# An antibody against the pyocin activator protein PrtN

The surface we will look at has two parts: a helical face, and beside it a stretch of loops that mixes hydrophobic and polar side chains. It belongs to the pyocin activator protein PrtN from Xanthomonadaceae, and the binder covering it was an antibody Fv. Every structure and change in binding described here came from a computer's predictions, and none was observed in an experiment.

Here is the target: MSEDSLETKYLRTFGAVLSAAQTARILGYKSTASLAKARARGSLPFQMFLLPKRRGWFADTVDVAAFVDSAKASSGG

And here is the starting design: VH: QVQLQESGPGLVKPSETLSLTCTVSGFSVSSYSVHWVRQAPGKGLEWLGVIHYGGSTYYNTPFTSRLTISVDTSKNQFSLKLSSVTAADTAVYYCARSYALSLDHWGQGTLVTVSS VL: EIVLTQSPDFQSVTPKEKVTITCRASQSVLALLHWYQQKPDQSPKLLIKHAKTLVSGIPSRFSGSGSGTDFTLTINSLEAEDAATYYCQQSSMLPYTFGQGTKLEIK

Residues are numbered sequentially along each chain, without an antibody numbering scheme. I will label antibody residues heavy-chain or light-chain, and the rest belong to the target. Each trial was built on the best design so far and compared with it.

## The helical face and its neighbouring loop

Trial 1 changed heavy-chain leucine 101 to asparagine, in CDR-H3. The leucine lay among Pro45, Phe46, Asp63, Ala66 and Phe67, where the target's loop met its helix, and its backbone hydrogen-bonded to Asp63.

The variant ranked far lower and was set aside. It could not be placed reliably on the target, so there were no new contacts to inspect. Asparagine is close to leucine in size, but its amide needs polar partners, and this largely hydrophobic patch probably offered too few.

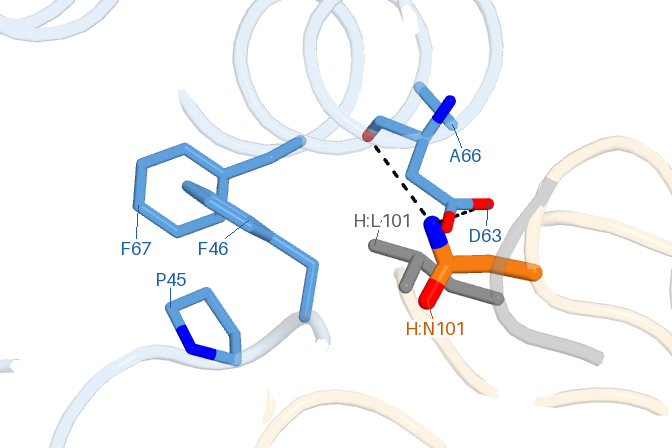
Heavy-chain leucine 101 to asparagine is shown near Pro45, Phe46, Asp63 and Phe67, with the old side chain gray, the new one orange and target residues blue. Only one of the repeated predictions is pictured each time, with dashes for its possible hydrogen bonds; the text follows the consensus of the predictions, so the two can differ.

Trial 2 made two substitutions in CDR-L1: light-chain leucine 30 to arginine and light-chain leucine 32 to serine. Both leucines rested on Phe67 and Ser70, and the first also reached Ala71 and Ser74.

The pair was predicted to be severely damaging and was dropped. No dependable binding arrangement emerged. A charged residue and a small polar one were presumably poor cover for Phe67, though their effects could not be separated.

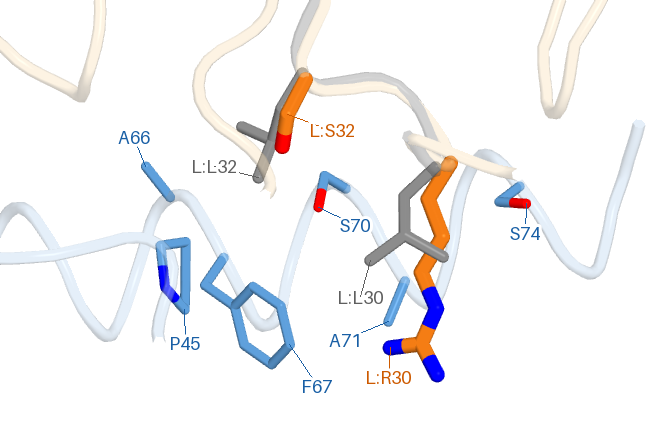
Light-chain leucine 30 to arginine and leucine 32 to serine are overlaid on the earlier design's pose, near Phe67, Ser70, Ala71 and Ser74.

## The edges of the site

Trial 3 took light-chain leucine 94 to tyrosine, in CDR-L3. The leucine only grazed Gly42, Leu44, Phe46 and Gln47.

This substitution was predicted to be tolerated, with no real gain, so the starting design stayed. The tyrosine ring settled against Phe46, but an added contact need not repay the cost of burying and ordering a larger side chain.

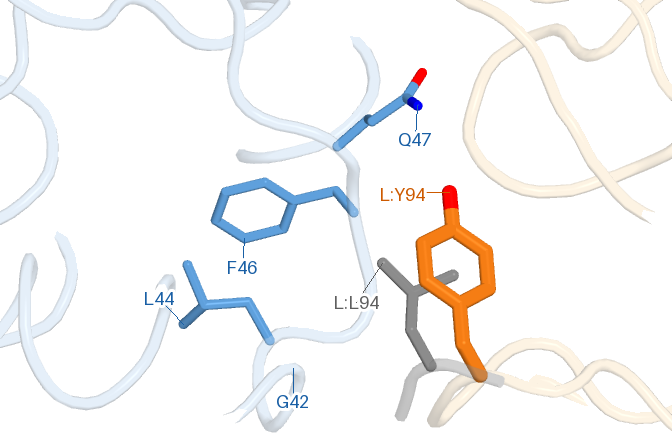
Light-chain leucine 94 to tyrosine is shown with Gly42, Leu44, Phe46 and Gln47.

In trial 4, the substitution was heavy-chain serine 31 to threonine, in CDR-H1, where the serine lightly brushed Asp60.

Predicted affinity was about the same, and the change was not kept. Threonine made only glancing contact with Val17 and Asp60, so its extra methyl group apparently had little to press against.

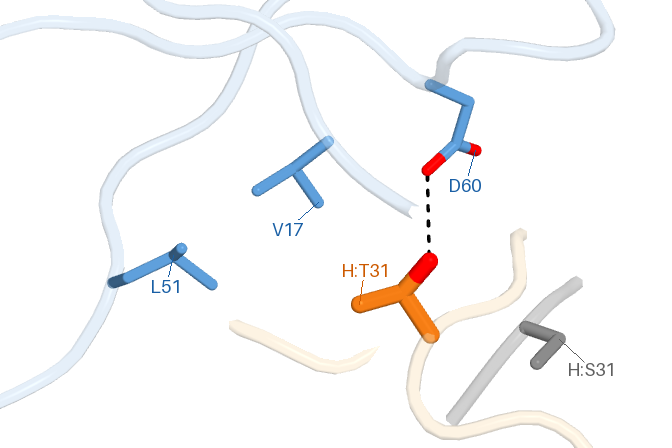
Heavy-chain serine 31 to threonine appears beside Val17, Leu51 and Asp60.

## The patches around Phe67 and Phe49

Trial 5 changed light-chain leucine 30 to tryptophan. Recall that this leucine lay along the helix, against Phe67, Ser70, Ala71 and Ser74.

The variant ranked higher and became the best design so far. Tryptophan covered Phe67, Ser70 and Ala71, while across the interface heavy-chain His52 gained a hydrogen bond to Asp60. The broad indole ring may have covered the helical surface more effectively, even without reaching any new residue.

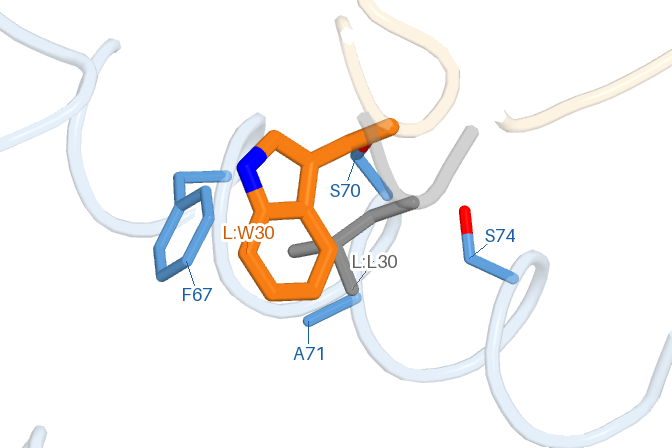
Light-chain leucine 30 to tryptophan is shown with Phe67, Ser70, Ala71 and Ser74.

Trial 6 turned to CDR-H2, changing heavy-chain serine 56 to threonine. In the best design so far, that serine simply leaned on Phe49.

Predicted affinity was higher, and the threonine was carried forward. It touched both Phe49 and Trp57, and it hydrogen-bonded to the backbone of Leu50 and, through its own backbone, to Gln47. Heavy-chain Ser33 and Val50 also engaged Gln47, and light-chain Met93 met Ser43, although heavy-chain His52 lost its bond to Asp60. Threonine probably suited this spot because it kept a hydroxyl while offering a methyl group to the aromatic rings.

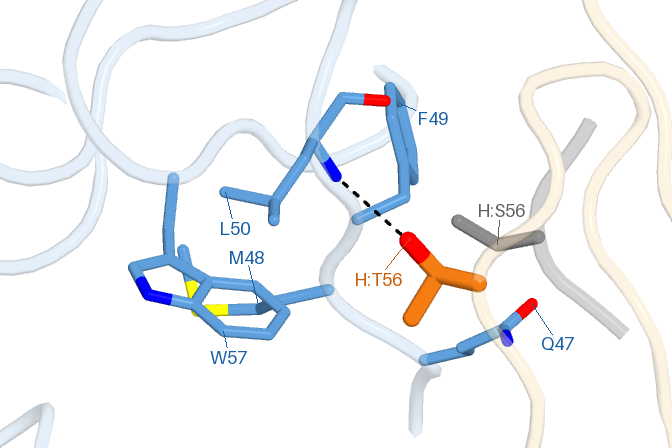
Heavy-chain serine 56 to threonine is shown among Gln47, Phe49, Leu50 and Trp57.

Trial 7 combined heavy-chain histidine 52 to tyrosine with light-chain serine 92 to methionine. The histidine, in CDR-H2, sat against Phe49, while the serine, in CDR-L3, skimmed Ser43, Leu44 and Pro45.

The ranking hardly moved, and neither substitution was kept. The tyrosine contacted Gln47 and Phe49, the methionine reached Pro45, and heavy-chain Tyr53 picked up Val17, Phe49 and Leu51. However, Gln47 lost its hydrogen bonds with heavy-chain Ser33 and Thr56 and its contact with heavy-chain Val50. The gains and losses may have cancelled.

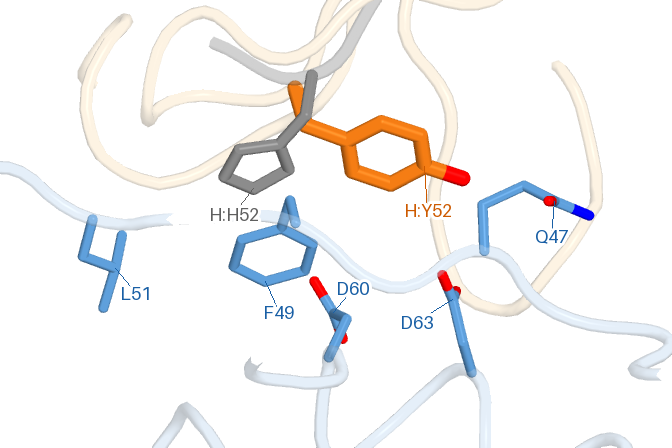
Heavy-chain histidine 52 to tyrosine appears with Gln47, Phe49, Leu51 and Asp60.

Trial 8 paired light-chain tryptophan 30 to leucine with light-chain serine 92 to methionine. By now the tryptophan touched Phe67, Ser70, Ala71 and Ser74, with a hydrogen bond from its backbone to Ser74. The serine had only marginal contact with Ser43, Leu44 and Pro45.

This variant ranked lower and was discarded. Leucine reached the same helical residues but lacked the hydrogen bond, and methionine lay against Phe67. Losing the indole was a plausible cause, though this trial alone could not establish that.

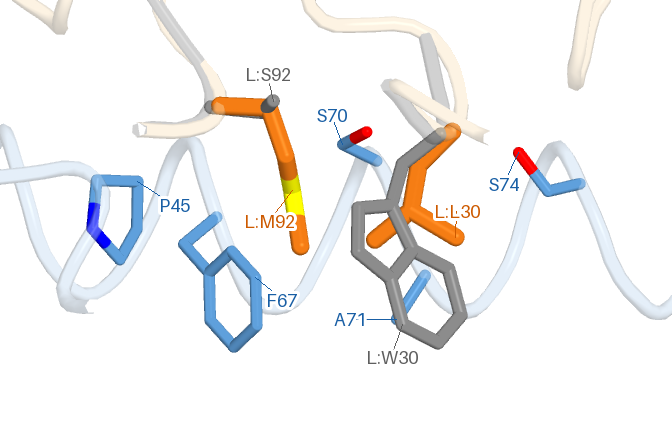
Light-chain tryptophan 30 to leucine and serine 92 to methionine are shown near Pro45, Phe67, Ser70 and Ser74.

Trial 9 changed only light-chain tryptophan 30 to leucine, starting from the same contacts with Phe67, Ser70, Ala71 and Ser74.

Predicted affinity was lower, so tryptophan stayed. With leucine, the backbone bond to Ser74 disappeared, as did those from light-chain Ala31 to Ser70 and Ser74 and from light-chain Leu32 to Ser70. This suggested that the larger ring helped seat the surrounding CDR-L1 backbone against the helix.

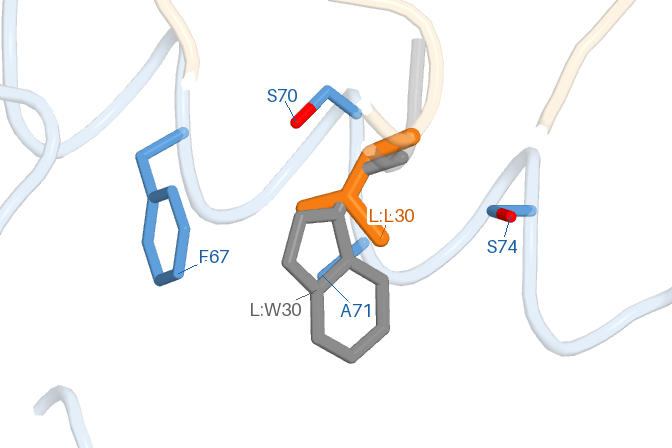
Light-chain tryptophan 30 to leucine appears beside Phe67, Ser70, Ala71 and Ser74.

## The rims near Asp60 and Ser43

Trial 10 brought together heavy-chain serine 31 to isoleucine and light-chain serine 92 to phenylalanine. The heavy-chain serine now hydrogen-bonded to Asp60, and the light-chain serine remained at the fringe of Ser43, Leu44 and Pro45.

The combination was predicted to be damaging and was left behind. Isoleucine exchanged the hydrogen bond for contact with Ala16, phenylalanine scarcely reached Leu44, Pro45 and Phe67, and light-chain Trp30 lost its backbone bond to Ser74. The added bulk seemed to return too little for the polar contacts lost, but neither substitution could be singled out.

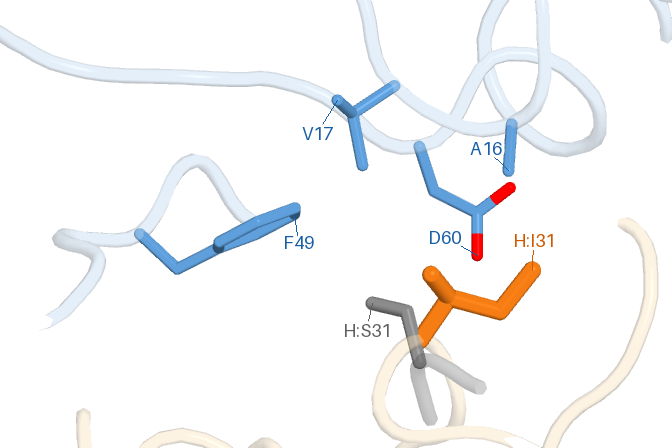
Heavy-chain serine 31 to isoleucine is shown with Ala16, Val17, Phe49 and Asp60.

Trial 11 brought together heavy-chain serine 31 to proline and light-chain methionine 93 to leucine. The serine had its bond to Asp60, and the methionine, in CDR-L3, rested on Ser43.

The variant ranked higher, and both substitutions entered the best design so far. Proline only brushed Ala16, Val17 and Asp60, leucine kept the Ser43 contact, and heavy-chain Val50 eased away from Gln47. These contacts did not explain the gain. Proline restricts the backbone and leucine is less flexible than methionine, so either might have reduced the ordering needed on binding.

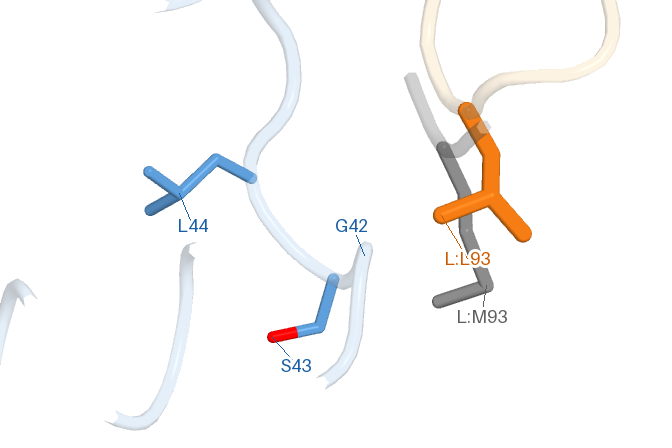
Light-chain methionine 93 to leucine appears next to Gly42, Ser43 and Leu44.

## Around Gln47 and Asp63

Trial 12 made two CDR-H2 substitutions: heavy-chain valine 50 to glutamate and heavy-chain threonine 56 to tyrosine. The valine was just within reach of Gln47. The threonine lay on Phe49 and hydrogen-bonded with Gln47 and the Leu50 backbone.

Together they were predicted to be tolerated, but offered no advantage and were not adopted. Glutamate hardly engaged Gln47, while tyrosine gave up the hydrogen bonds and spread over Phe49, Leu50 and Trp57. Among other shifts, heavy-chain Tyr58 gained a bond to the Met48 backbone and heavy-chain Ser33 lost its bond to Gln47. It looked like a roughly even trade.

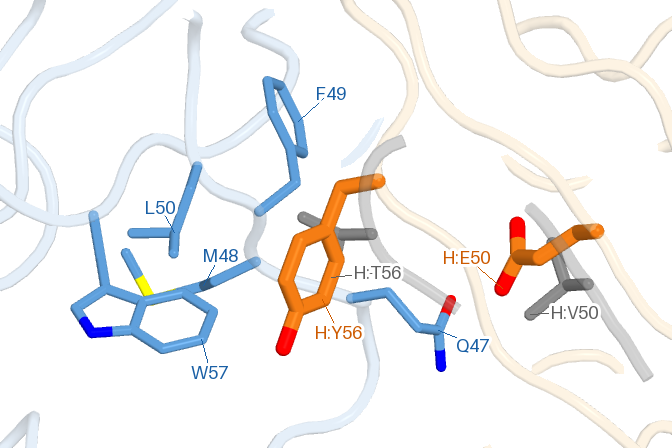
Heavy-chain threonine 56 to tyrosine and valine 50 to glutamate are shown with Gln47, Phe49, Leu50 and Trp57.

Trial 13 changed heavy-chain alanine 100 to tyrosine, in CDR-H3. The alanine held Asp63 through a backbone hydrogen bond.

Predicted affinity was far lower, and alanine was retained. The tyrosine touched Glu7, Val62, Ala65 and Ala66 and hydrogen-bonded to Asp69, yet neither its backbone nor that of heavy-chain Leu101 bonded to Asp63. Making room for the ring probably displaced the loop from that anchor.

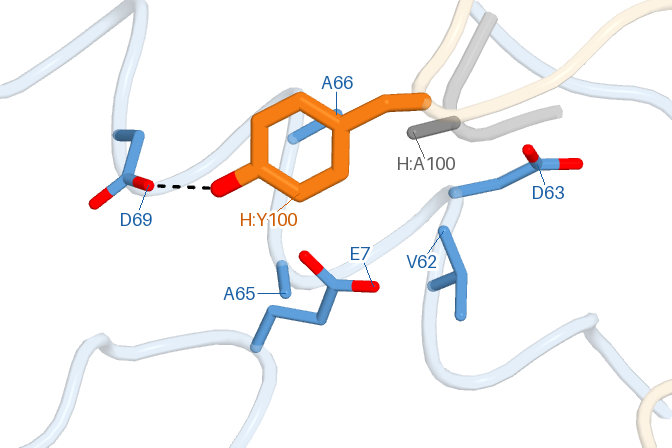
Heavy-chain alanine 100 to tyrosine is shown among Glu7, Val62, Asp63, Ala66 and Asp69.

Trial 14 joined heavy-chain threonine 56 to methionine with light-chain leucine 32 to asparagine. The threonine engaged Gln47, Phe49 and Leu50 as before, and the leucine lay against Ser70 and bonded to it through its backbone.

This design ranked far lower and went no further. Methionine kept the Gln47 bond and touched Phe49 and Trp57, but lost the Leu50 bond, while asparagine hydrogen-bonded to Ser70. Elsewhere, heavy-chain Ser33 let go of Gln47, and heavy-chain Leu101 lost its Phe46 contact and its bond to Asp63. Either substitution, or both, may have unsettled the centre of the interface.

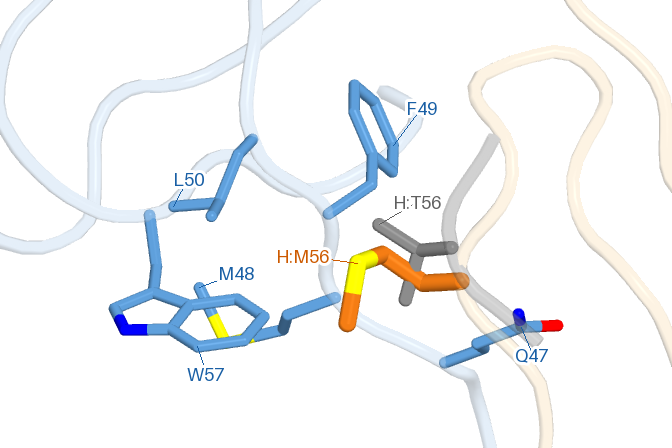
Heavy-chain threonine 56 to methionine appears with Gln47, Phe49, Leu50 and Trp57.

Trial 15 changed heavy-chain threonine 56 to aspartate and heavy-chain tyrosine 99 to alanine. The threonine again contacted Gln47, Phe49 and Leu50. The tyrosine, in CDR-H3, lay across Glu7 and Val62 and hydrogen-bonded to Glu7.

The pair was predicted to be very damaging and was not kept. Aspartate retained the Gln47 bond and touched Phe49 and Trp57, but made no bond to Leu50. Alanine merely grazed Asp63, and heavy-chain Leu101 again lost its backbone bond there. Removing the tyrosine's ring and hydroxyl was a likely cost, although the new charge beside aromatic residues could also have contributed.

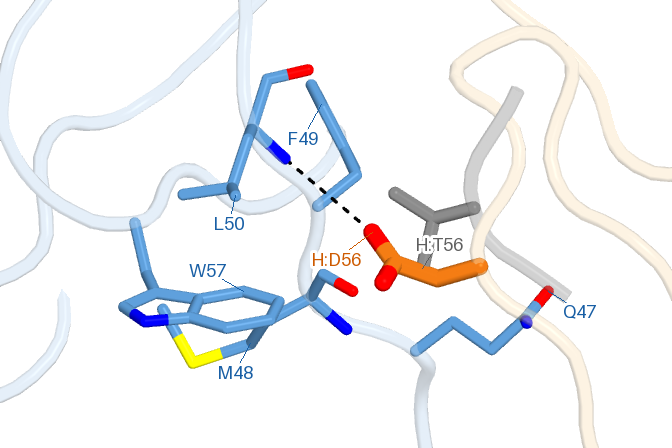
Heavy-chain threonine 56 to aspartate is shown near Gln47, Phe49, Leu50 and Trp57.

## The whole interface

The best design overall came from trial 11 and ranked far higher than the start. It carried heavy-chain serine 31 to proline and serine 56 to threonine, with light-chain leucine 30 to tryptophan and methionine 93 to leucine. Its interface was predicted with confidence.

Here is its sequence: VH: QVQLQESGPGLVKPSETLSLTCTVSGFSVSPYSVHWVRQAPGKGLEWLGVIHYGGTTYYNTPFTSRLTISVDTSKNQFSLKLSSVTAADTAVYYCARSYALSLDHWGQGTLVTVSS VL: EIVLTQSPDFQSVTPKEKVTITCRASQSVWALLHWYQQKPDQSPKLLIKHAKTLVSGIPSRFSGSGSGTDFTLTINSLEAEDAATYYCQQSSLLPYTFGQGTKLEIK

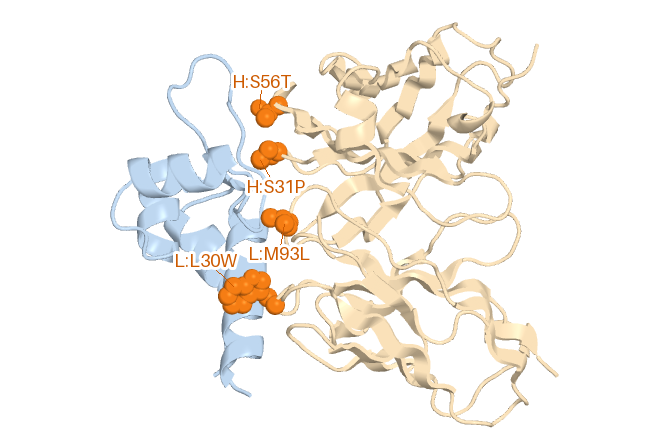
The final complex is shown with the target pale blue, the binder pale orange and the side chains that differ from the start as orange spheres.

So what did this target want from a binder? At the centre, the predictions favored a hydrophobic leucine at heavy-chain 101 and a small alanine at heavy-chain 100, with both backbones bonded to Asp63. They also favored keeping heavy-chain Tyr99 against Glu7 and Val62, although it was only replaced as part of a pair.

Along the helix, they favored a large aromatic at light-chain 30 and, on the evidence of paired substitutions, leucine at light-chain 32. Beside Phe49, they preferred threonine at heavy-chain 56, which combined nonpolar contact with a bond to the Leu50 backbone, though tyrosine was tolerated in one combination. At the rims, heavy-chain Pro31 and light-chain Leu93 were predicted to be advantageous together.

The predictions argued against polar replacements for the hydrophobic residues facing the helix, and against bulk at heavy-chain 100. Extra contacts alone were not enough, and every far lower-ranking variant that could still be placed on the target had lost the bond between heavy-chain Leu101 and Asp63.